# Designing a minibinder for a DUF6504 protein

How can one small protein complement a surface that mixes exposed backbone, greasy side chains and positive charge? Each asks for different chemistry, and any polar group that gives up its water needs a new partner. This is the problem posed by a DUF6504 domain-containing protein from unclassified candidate division Zixibacteria.

The target, possibly one domain of that protein: MNEPEFISEAVAVVRDEKLGGPVSFRWRGHEYAVKEVIATWADCGFPAGAPRKKDWRLRRHRNYYRVETTDGAVYELYHDRGVKLAPGNWVLYCRLA

Our 90-residue starting binder: HLYILTLRMENLDLETVKIVKDYLKKNLPKYVDKKELDKKINEGETLIDAIFDALDFLLENVSEEDIIKDKELVDFLKKNGITLTVKIEQ

This is the structural model for those sequences.
Amino acid sequence: MNEPEFISEAVAVVRDEKLGGPVSFRWRGHEYAVKEVIATWADCGFPAGAPRKKDWRLRRHRNYYRVETTDGAVYELYHDRGVKLAPGNWVLYCRLA
Amino acid sequence: HLYILTLRMENLDLETVKIVKDYLKKNLPKYVDKKELDKKINEGETLIDAIFDALDFLLENVSEEDIIKDKELVDFLKKNGITLTVKIEQ
């Protein structure tokens, strides 16, 4: 199994208008077309222990997308839904293959 | 006793996502206020956003423990490519 190459760079993403999955992204001056969205997921970061705090609903929400691009590479991106809709709220997280 | 819920979606085609959205719209009102649920779903720019917003609303109002006890919900989501995984922090 290949080790992930961590990138963690802001990217511009074009979304499918209805479904909302990434169709393409632009990274370091190059356009990458998405062949397939393999999976999407969300991990909610929870504070420890419920009784100490009642701010359980203030956490950020990141939606991750694992995609295969038309050149055969596999990337993971995430959409940071806790910020305003802007091109800079998508991050190319890593390359898996 | 901290529960960490991971929501994972596979098979991201338009028809499946529409089916899931409609199911959540119909079935989540037993847990949450229907008017607020409908508002959150309708405010979603995309179908994926609407589904995540509905499930976020559910998680704001119902414990993860109670959600995973609803086998009908969990099984429906699993059949449609949505896996809910709960880990208990030790």

All structures and binding outcomes here come from computational prediction, not measurement.

Initially, the binder's first strand pairs with target T40 and A42. Its third helix sets F52 against target W41, A42 and N63, and offers acidic side chains to target R15 and R81. Each round makes replacements in the baseline, the best design so far.

## 1. M9T, E60Q

With M9T and E60Q, the design is level with the baseline by the score, so we keep the original. Binder M9 pairs with target T40, whereas T9 hydrogen-bonds to the backbone of target V37 and I38. The strand slips, with binder L7 now pairing with target T40. Q60 loses target W56. The new pairing may offset the losses.

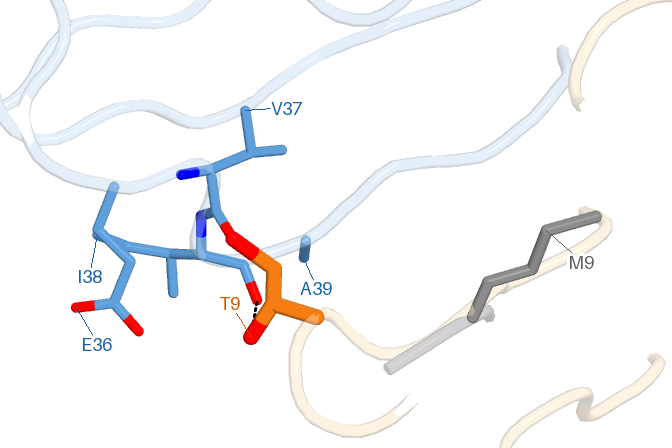
M9T near target E36, V37, I38 and A39, with the old binder overlaid on the new pose (old side chain gray, new orange, target blue). In every panel, a dashed line is a polar contact in that particular model; the text counts only contacts that most of the models share.

## 2. F52D, L59E

F52D and L59E give a poorer predicted binder and are dropped. D52 trades the ring's packing for hydrogen bonds to target H61 and N63 and a salt bridge to R81. E59 leaves target C44 and pairs with target R59. These polar bonds apparently cannot repay the lost nonpolar contact.

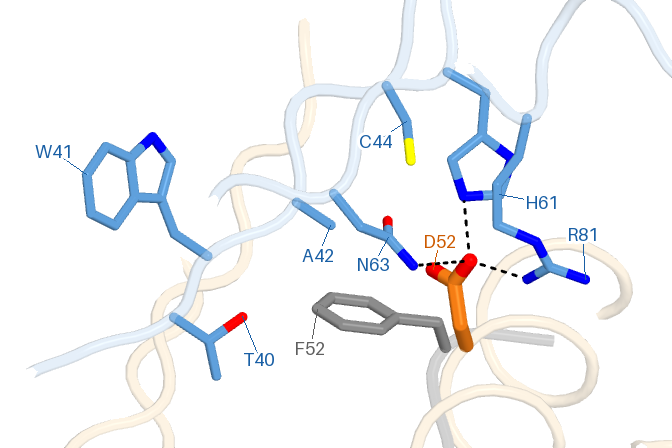
F52D among target T40, W41, A42, C44, H61, N63 and R81.

## 3. L7Y, M9T, L12Y, D56H

L7Y, M9T, L12Y and D56H leave the prediction about unchanged, and the baseline stays. With threonine at binder position 9, the strand again slips. Y12 reaches target L19 and hydrogen-bonds to the G21 backbone, while H56 exchanges a salt bridge to target R81 for contact with C44.

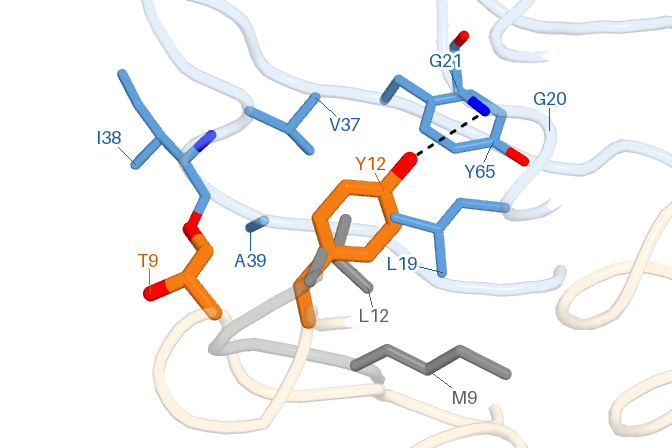
L12Y and M9T beside target L19, G20, G21, V37, I38 and A39.

## 4. D56E, K87R

The design with D56E and K87R is superior by the score and becomes the baseline. The longer E56 leaves target R81 to lie against target W56, while R87 finds no steady partner. Elsewhere, binder E45 gains a salt bridge to target R15. Rearranged charge pairing may help, but neither replacement is tested alone.

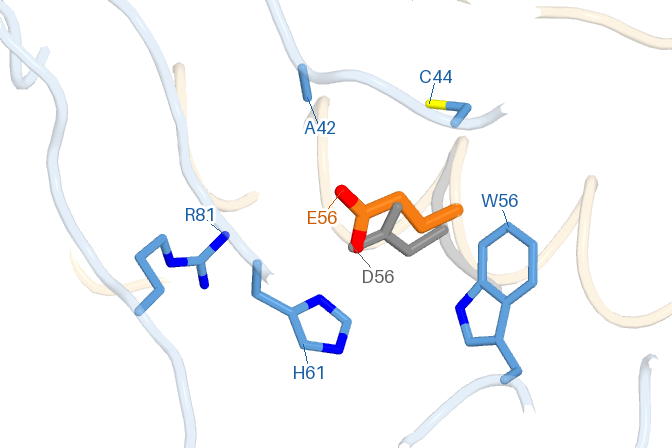
D56E with target A42, C44, W56, H61 and R81.

## 5. E10T, K40Y, L55F

E10T, K40Y and L55F yield a better predicted binder, and all are carried forward. Binder position 10 still only grazes target I38 and A39, and positions 40 and 55 have no steady contact before or after. E56 loses target W56. The contacts do not explain this gain.

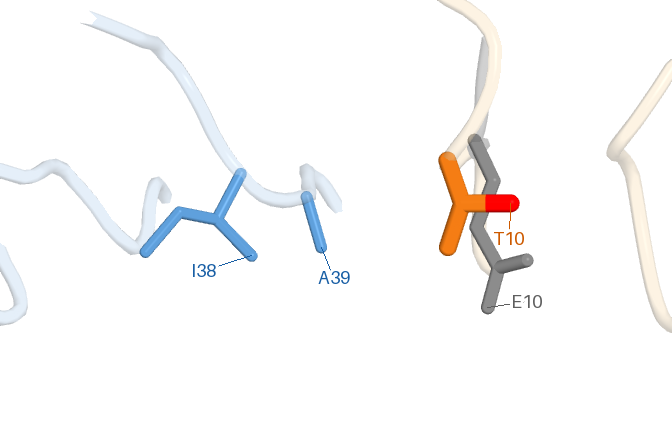
E10T next to target I38 and A39.

## 6. L5F, T6H, L12F, T46I

L5F, T6H, L12F and T46I produce a comparable predicted binder, so none is kept. F5 adds packing against target C44, and H6 preserves threonine's contacts with target W41 and D43. F12 reaches target L19 and G21, but I46 moves from target L19 and G20 to R15, and binder I48 loses target L19 and Y65. Gains and losses plausibly cancel.

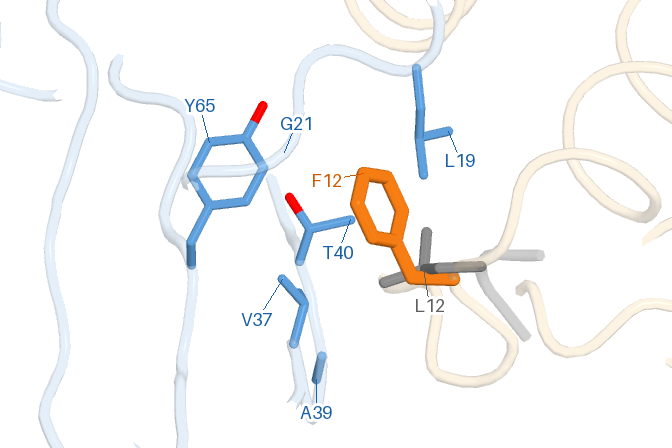
L12F amid target L19, G21, V37, A39, T40 and Y65.

## 7. M9I, L12Q

M9I with L12Q is inferior by the score, and the baseline holds. I9 keeps the backbone bond to target T40 but loses methionine's packing there. Where L12 covers target V37, A39 and T40, Q12 meets only V37. Thinner coverage of this largely nonpolar patch may be the cost.

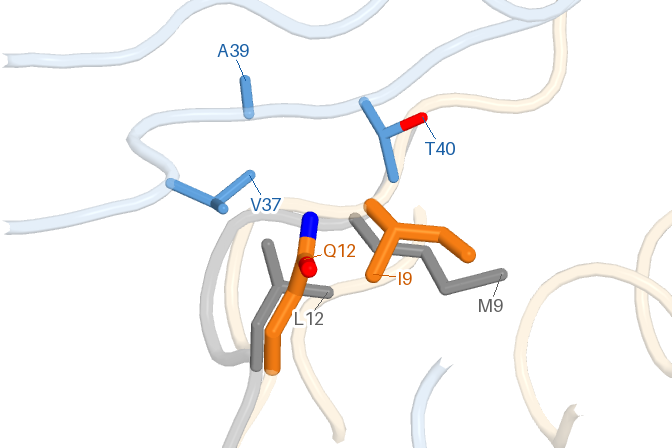
L12Q and M9I by target V37, A39 and T40.

## 8. L2V, I4L, M9L

L2V, I4L and M9L make a poorer predicted binder, which we set aside. The shorter V2 loses its hold on target A48, while L4 and L9 retain their predecessors' contacts with target D43 and T40. Reduced reach or altered shape could matter, though the contacts say little.

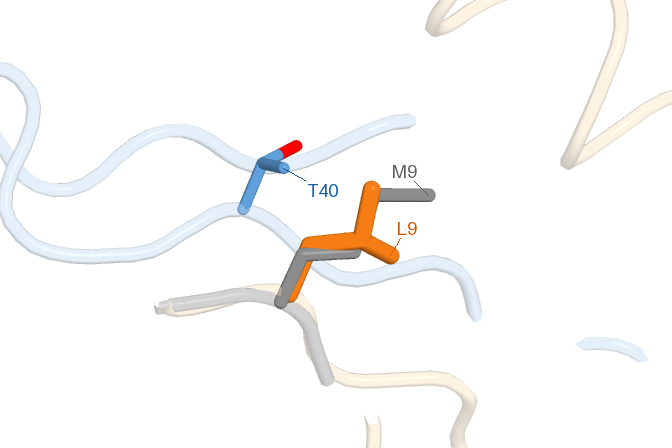
M9L beside target T40.

## 9. F52W, E56S

F52W plus E56S is inferior by the score and is not adopted. W52 touches the same target residues as F52: T40, W41, A42 and N63. S56 rests against target W56, where E56 had only glancing contacts elsewhere. No obvious loss explains the result; perhaps the larger ring fits less comfortably.

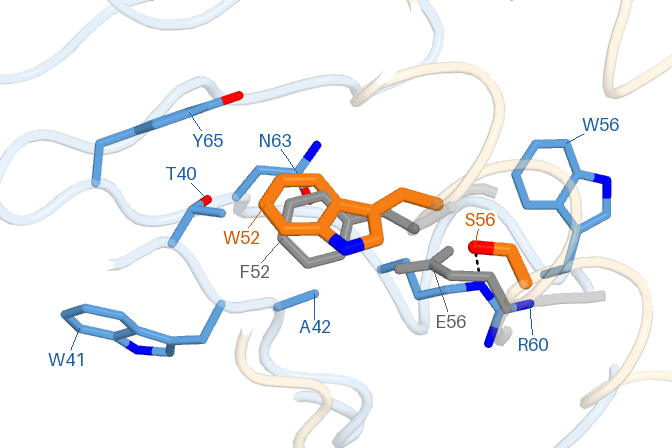
F52W and E56S with target T40, W41, A42, W56 and N63.

## 10. L7V, M9I, L12F, I19K

L7V, M9I, L12F and I19K give a better predicted binder, our new baseline. V7 and I9 preserve the backbone pairing with target A42 and T40, and K19 makes no steady contact. F12 extends leucine's coverage of target V37, A39 and T40 to I38.

A broad ring plausibly suits this patch. Yet L12F brought no gain in round 6, nor M9I in round 7, so the credit belongs to the combination.

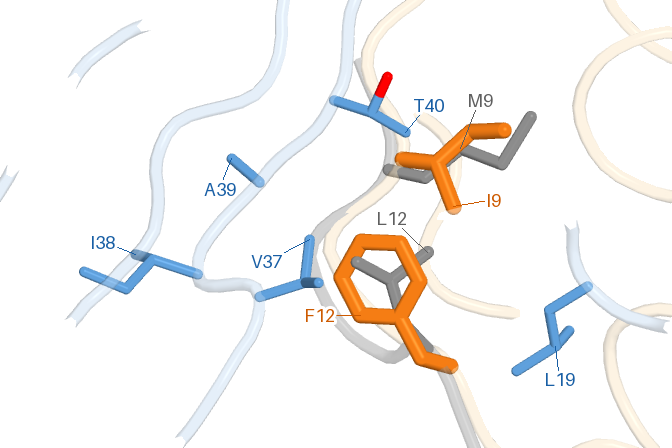
L12F and M9I near target L19, V37, I38, A39 and T40.

## 11. F55Q, E60D

With F55Q and E60D, the design is far inferior by the score, and we discard it. Binder position 55 only brushes target C44 either way. The shorter D60 gains a salt bridge to target R59 but loses target K54 and the hydrogen bond to the W56 backbone. The binder's first strand also loses bonds to target D43 and C44, suggesting that the disturbance spreads.

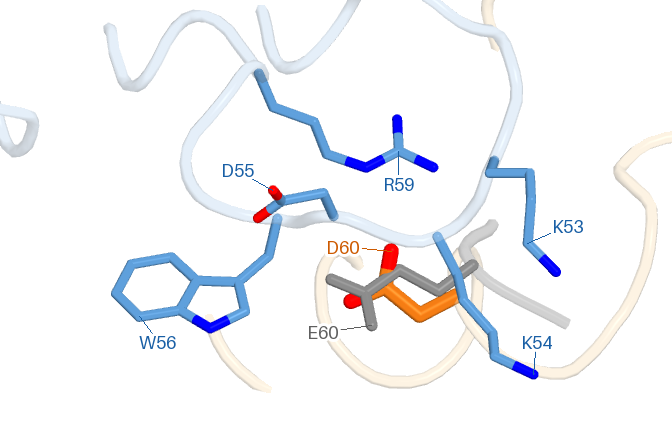
E60D alongside target K53, K54, D55, W56 and R59.

## 12. T6I, I9T, F12V, T46L

T6I, I9T, F12V and T46L make a much poorer predicted binder, leaving the baseline in place. I6 lacks the hydroxyl that bonded to target D43, T9 loses target T40, and V12 leaves the target's V37 patch for L19. L46 adds contact with target R15, but the pose shifts and pairing with target A42 and C44 disappears. The loosened strand is the likely cause.

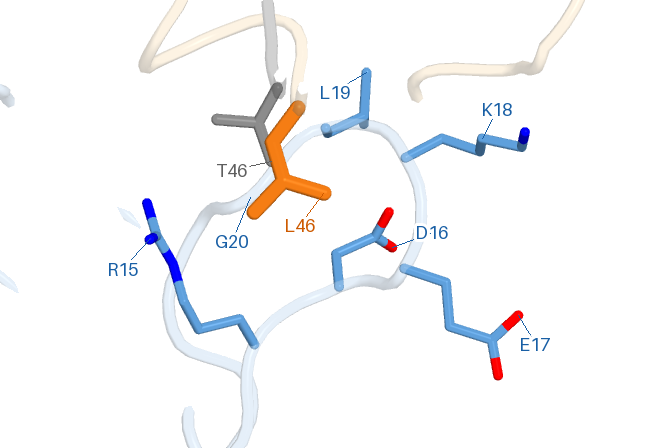
T46L near target R15 through G20.

## 13. F12W, V17A, D53P, E56N

F12W, V17A, D53P and E56N are together markedly inferior by the score and go no further. W12 abandons the target's V37 patch for L19, which A17 now scarcely reaches. P53 loses salt bridges to target R81 and K84, and N56 loses the bridge to target R59. Proline may also strain the helix, but we cannot separate these effects.

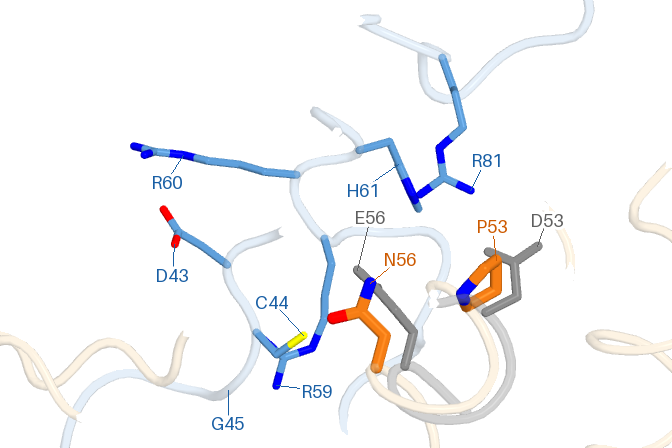
E56N and D53P with target C44, R59, H61 and R81.

## 14. L14Y, L47Y, E56R

L14Y, L47Y and E56R amount to a tie by the score, so the baseline remains. Y14 loses target K18 and L19, while Y47 keeps the backbone bond to target K18. R56 gives up the salt bridge to target R59 and sits near the like charge of target R81, but hydrogen-bonds to target N63. That bond may help compensate for the charge reversal.

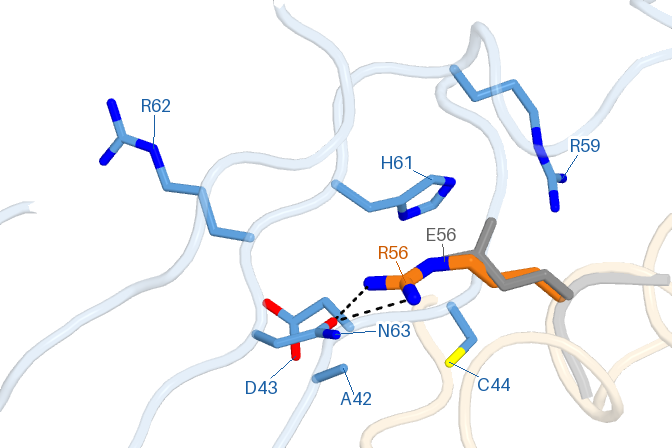
E56R among target C44, R59, H61 and N63.

## 15. I4S, F12H, T46S, E89I

I4S, F12H, T46S and E89I give a similar predicted binder and are not retained. S4 loses target D43, and I89 merely skims target F46. H12 still covers target V37, A39 and T40, adding hydrogen bonds, and S46 bonds to the backbone of target L19. A polar ring thus seems acceptable when it finds partners.

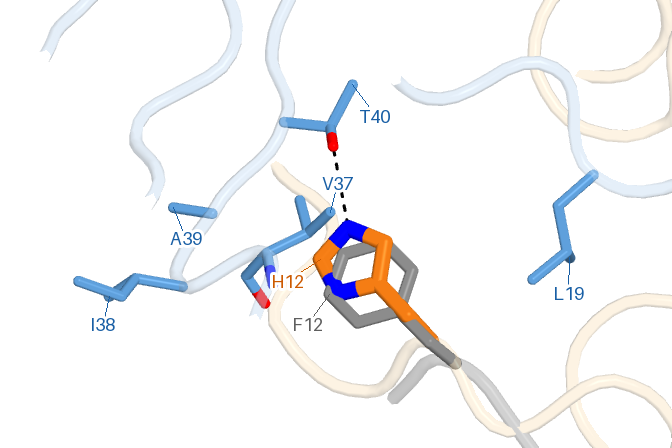
F12H beside target L19, V37, I38, A39 and T40.

## 16. T6S, Y40K, T46A

T6S, Y40K and T46A result in a poorer predicted binder, so we keep the baseline. Despite its hydroxyl, S6 loses target W41 and D43. Binder Y40, which in this baseline touches target W56 and K84, gives way to a lysine that holds neither. A46 loosens contact with target G20. Any of these losses could contribute.

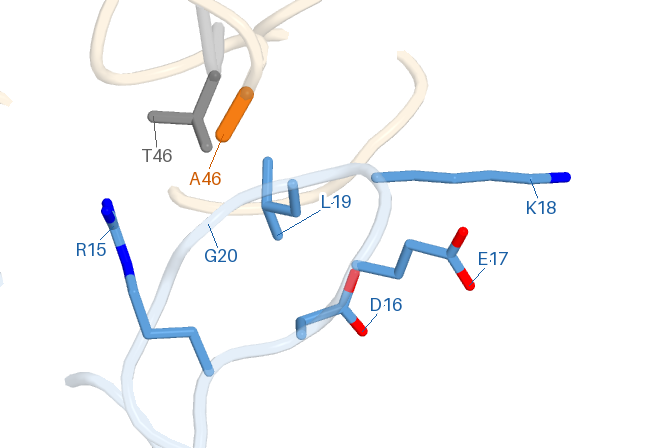
T46A near target R15 through G20.

## The resulting design

The overall best comes from round 10: HLYILTVRITNFDLETVKKVKDYLKKNLPKYVDKKELDKYINEGETLIDAIFDAFEFLLENVSEEDIIKDKELVDFLKKNGITLTVRIEQ

It carries L7V, M9I, E10T, L12F, I19K, K40Y, L55F, D56E and K87R. It is a far better predicted binder than the start, with a confidently modelled interface in which binder R87 now forms a salt bridge to target D43.

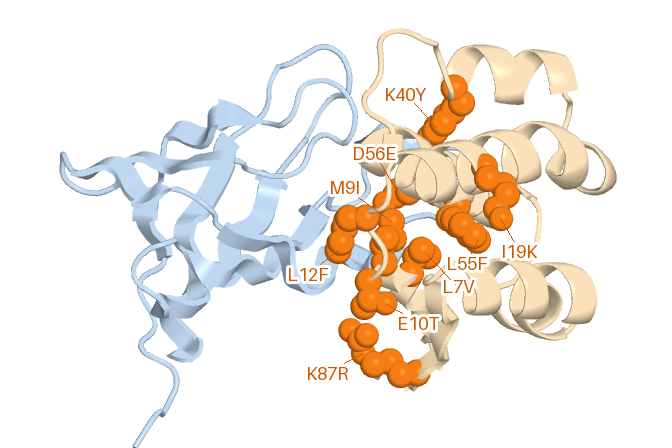
The final complex, with the target pale blue, the binder pale orange and side chains that differ from the start as orange spheres.

## What this target wants

The predictions favor a binder strand whose positions 5, 7 and 9 pair with target C44, A42 and T40. Binder position 6 should reach target W41 and hydrogen-bond to D43, as threonine and histidine do. At binder position 12 they favor phenylalanine across target V37 to T40, with histidine apparently tolerated.

On the third helix, the favored design keeps L47 and I48 against target K18 and L19, phenylalanine at 52, and glutamate at 60 reaching target W56. Its acidic D49 and D53 face target R15, R81 and K84, although D49 is never varied. Binder position 56 appears more permissive about charge.

Because replacements always come in groups, the warnings are inferences. The predictions disfavor designs with aspartate or tryptophan at binder position 52, proline at 53, isoleucine or serine at 6, or glutamine, valine or tryptophan at 12. They also argue against gaining a salt bridge at the expense of packing or strand pairing.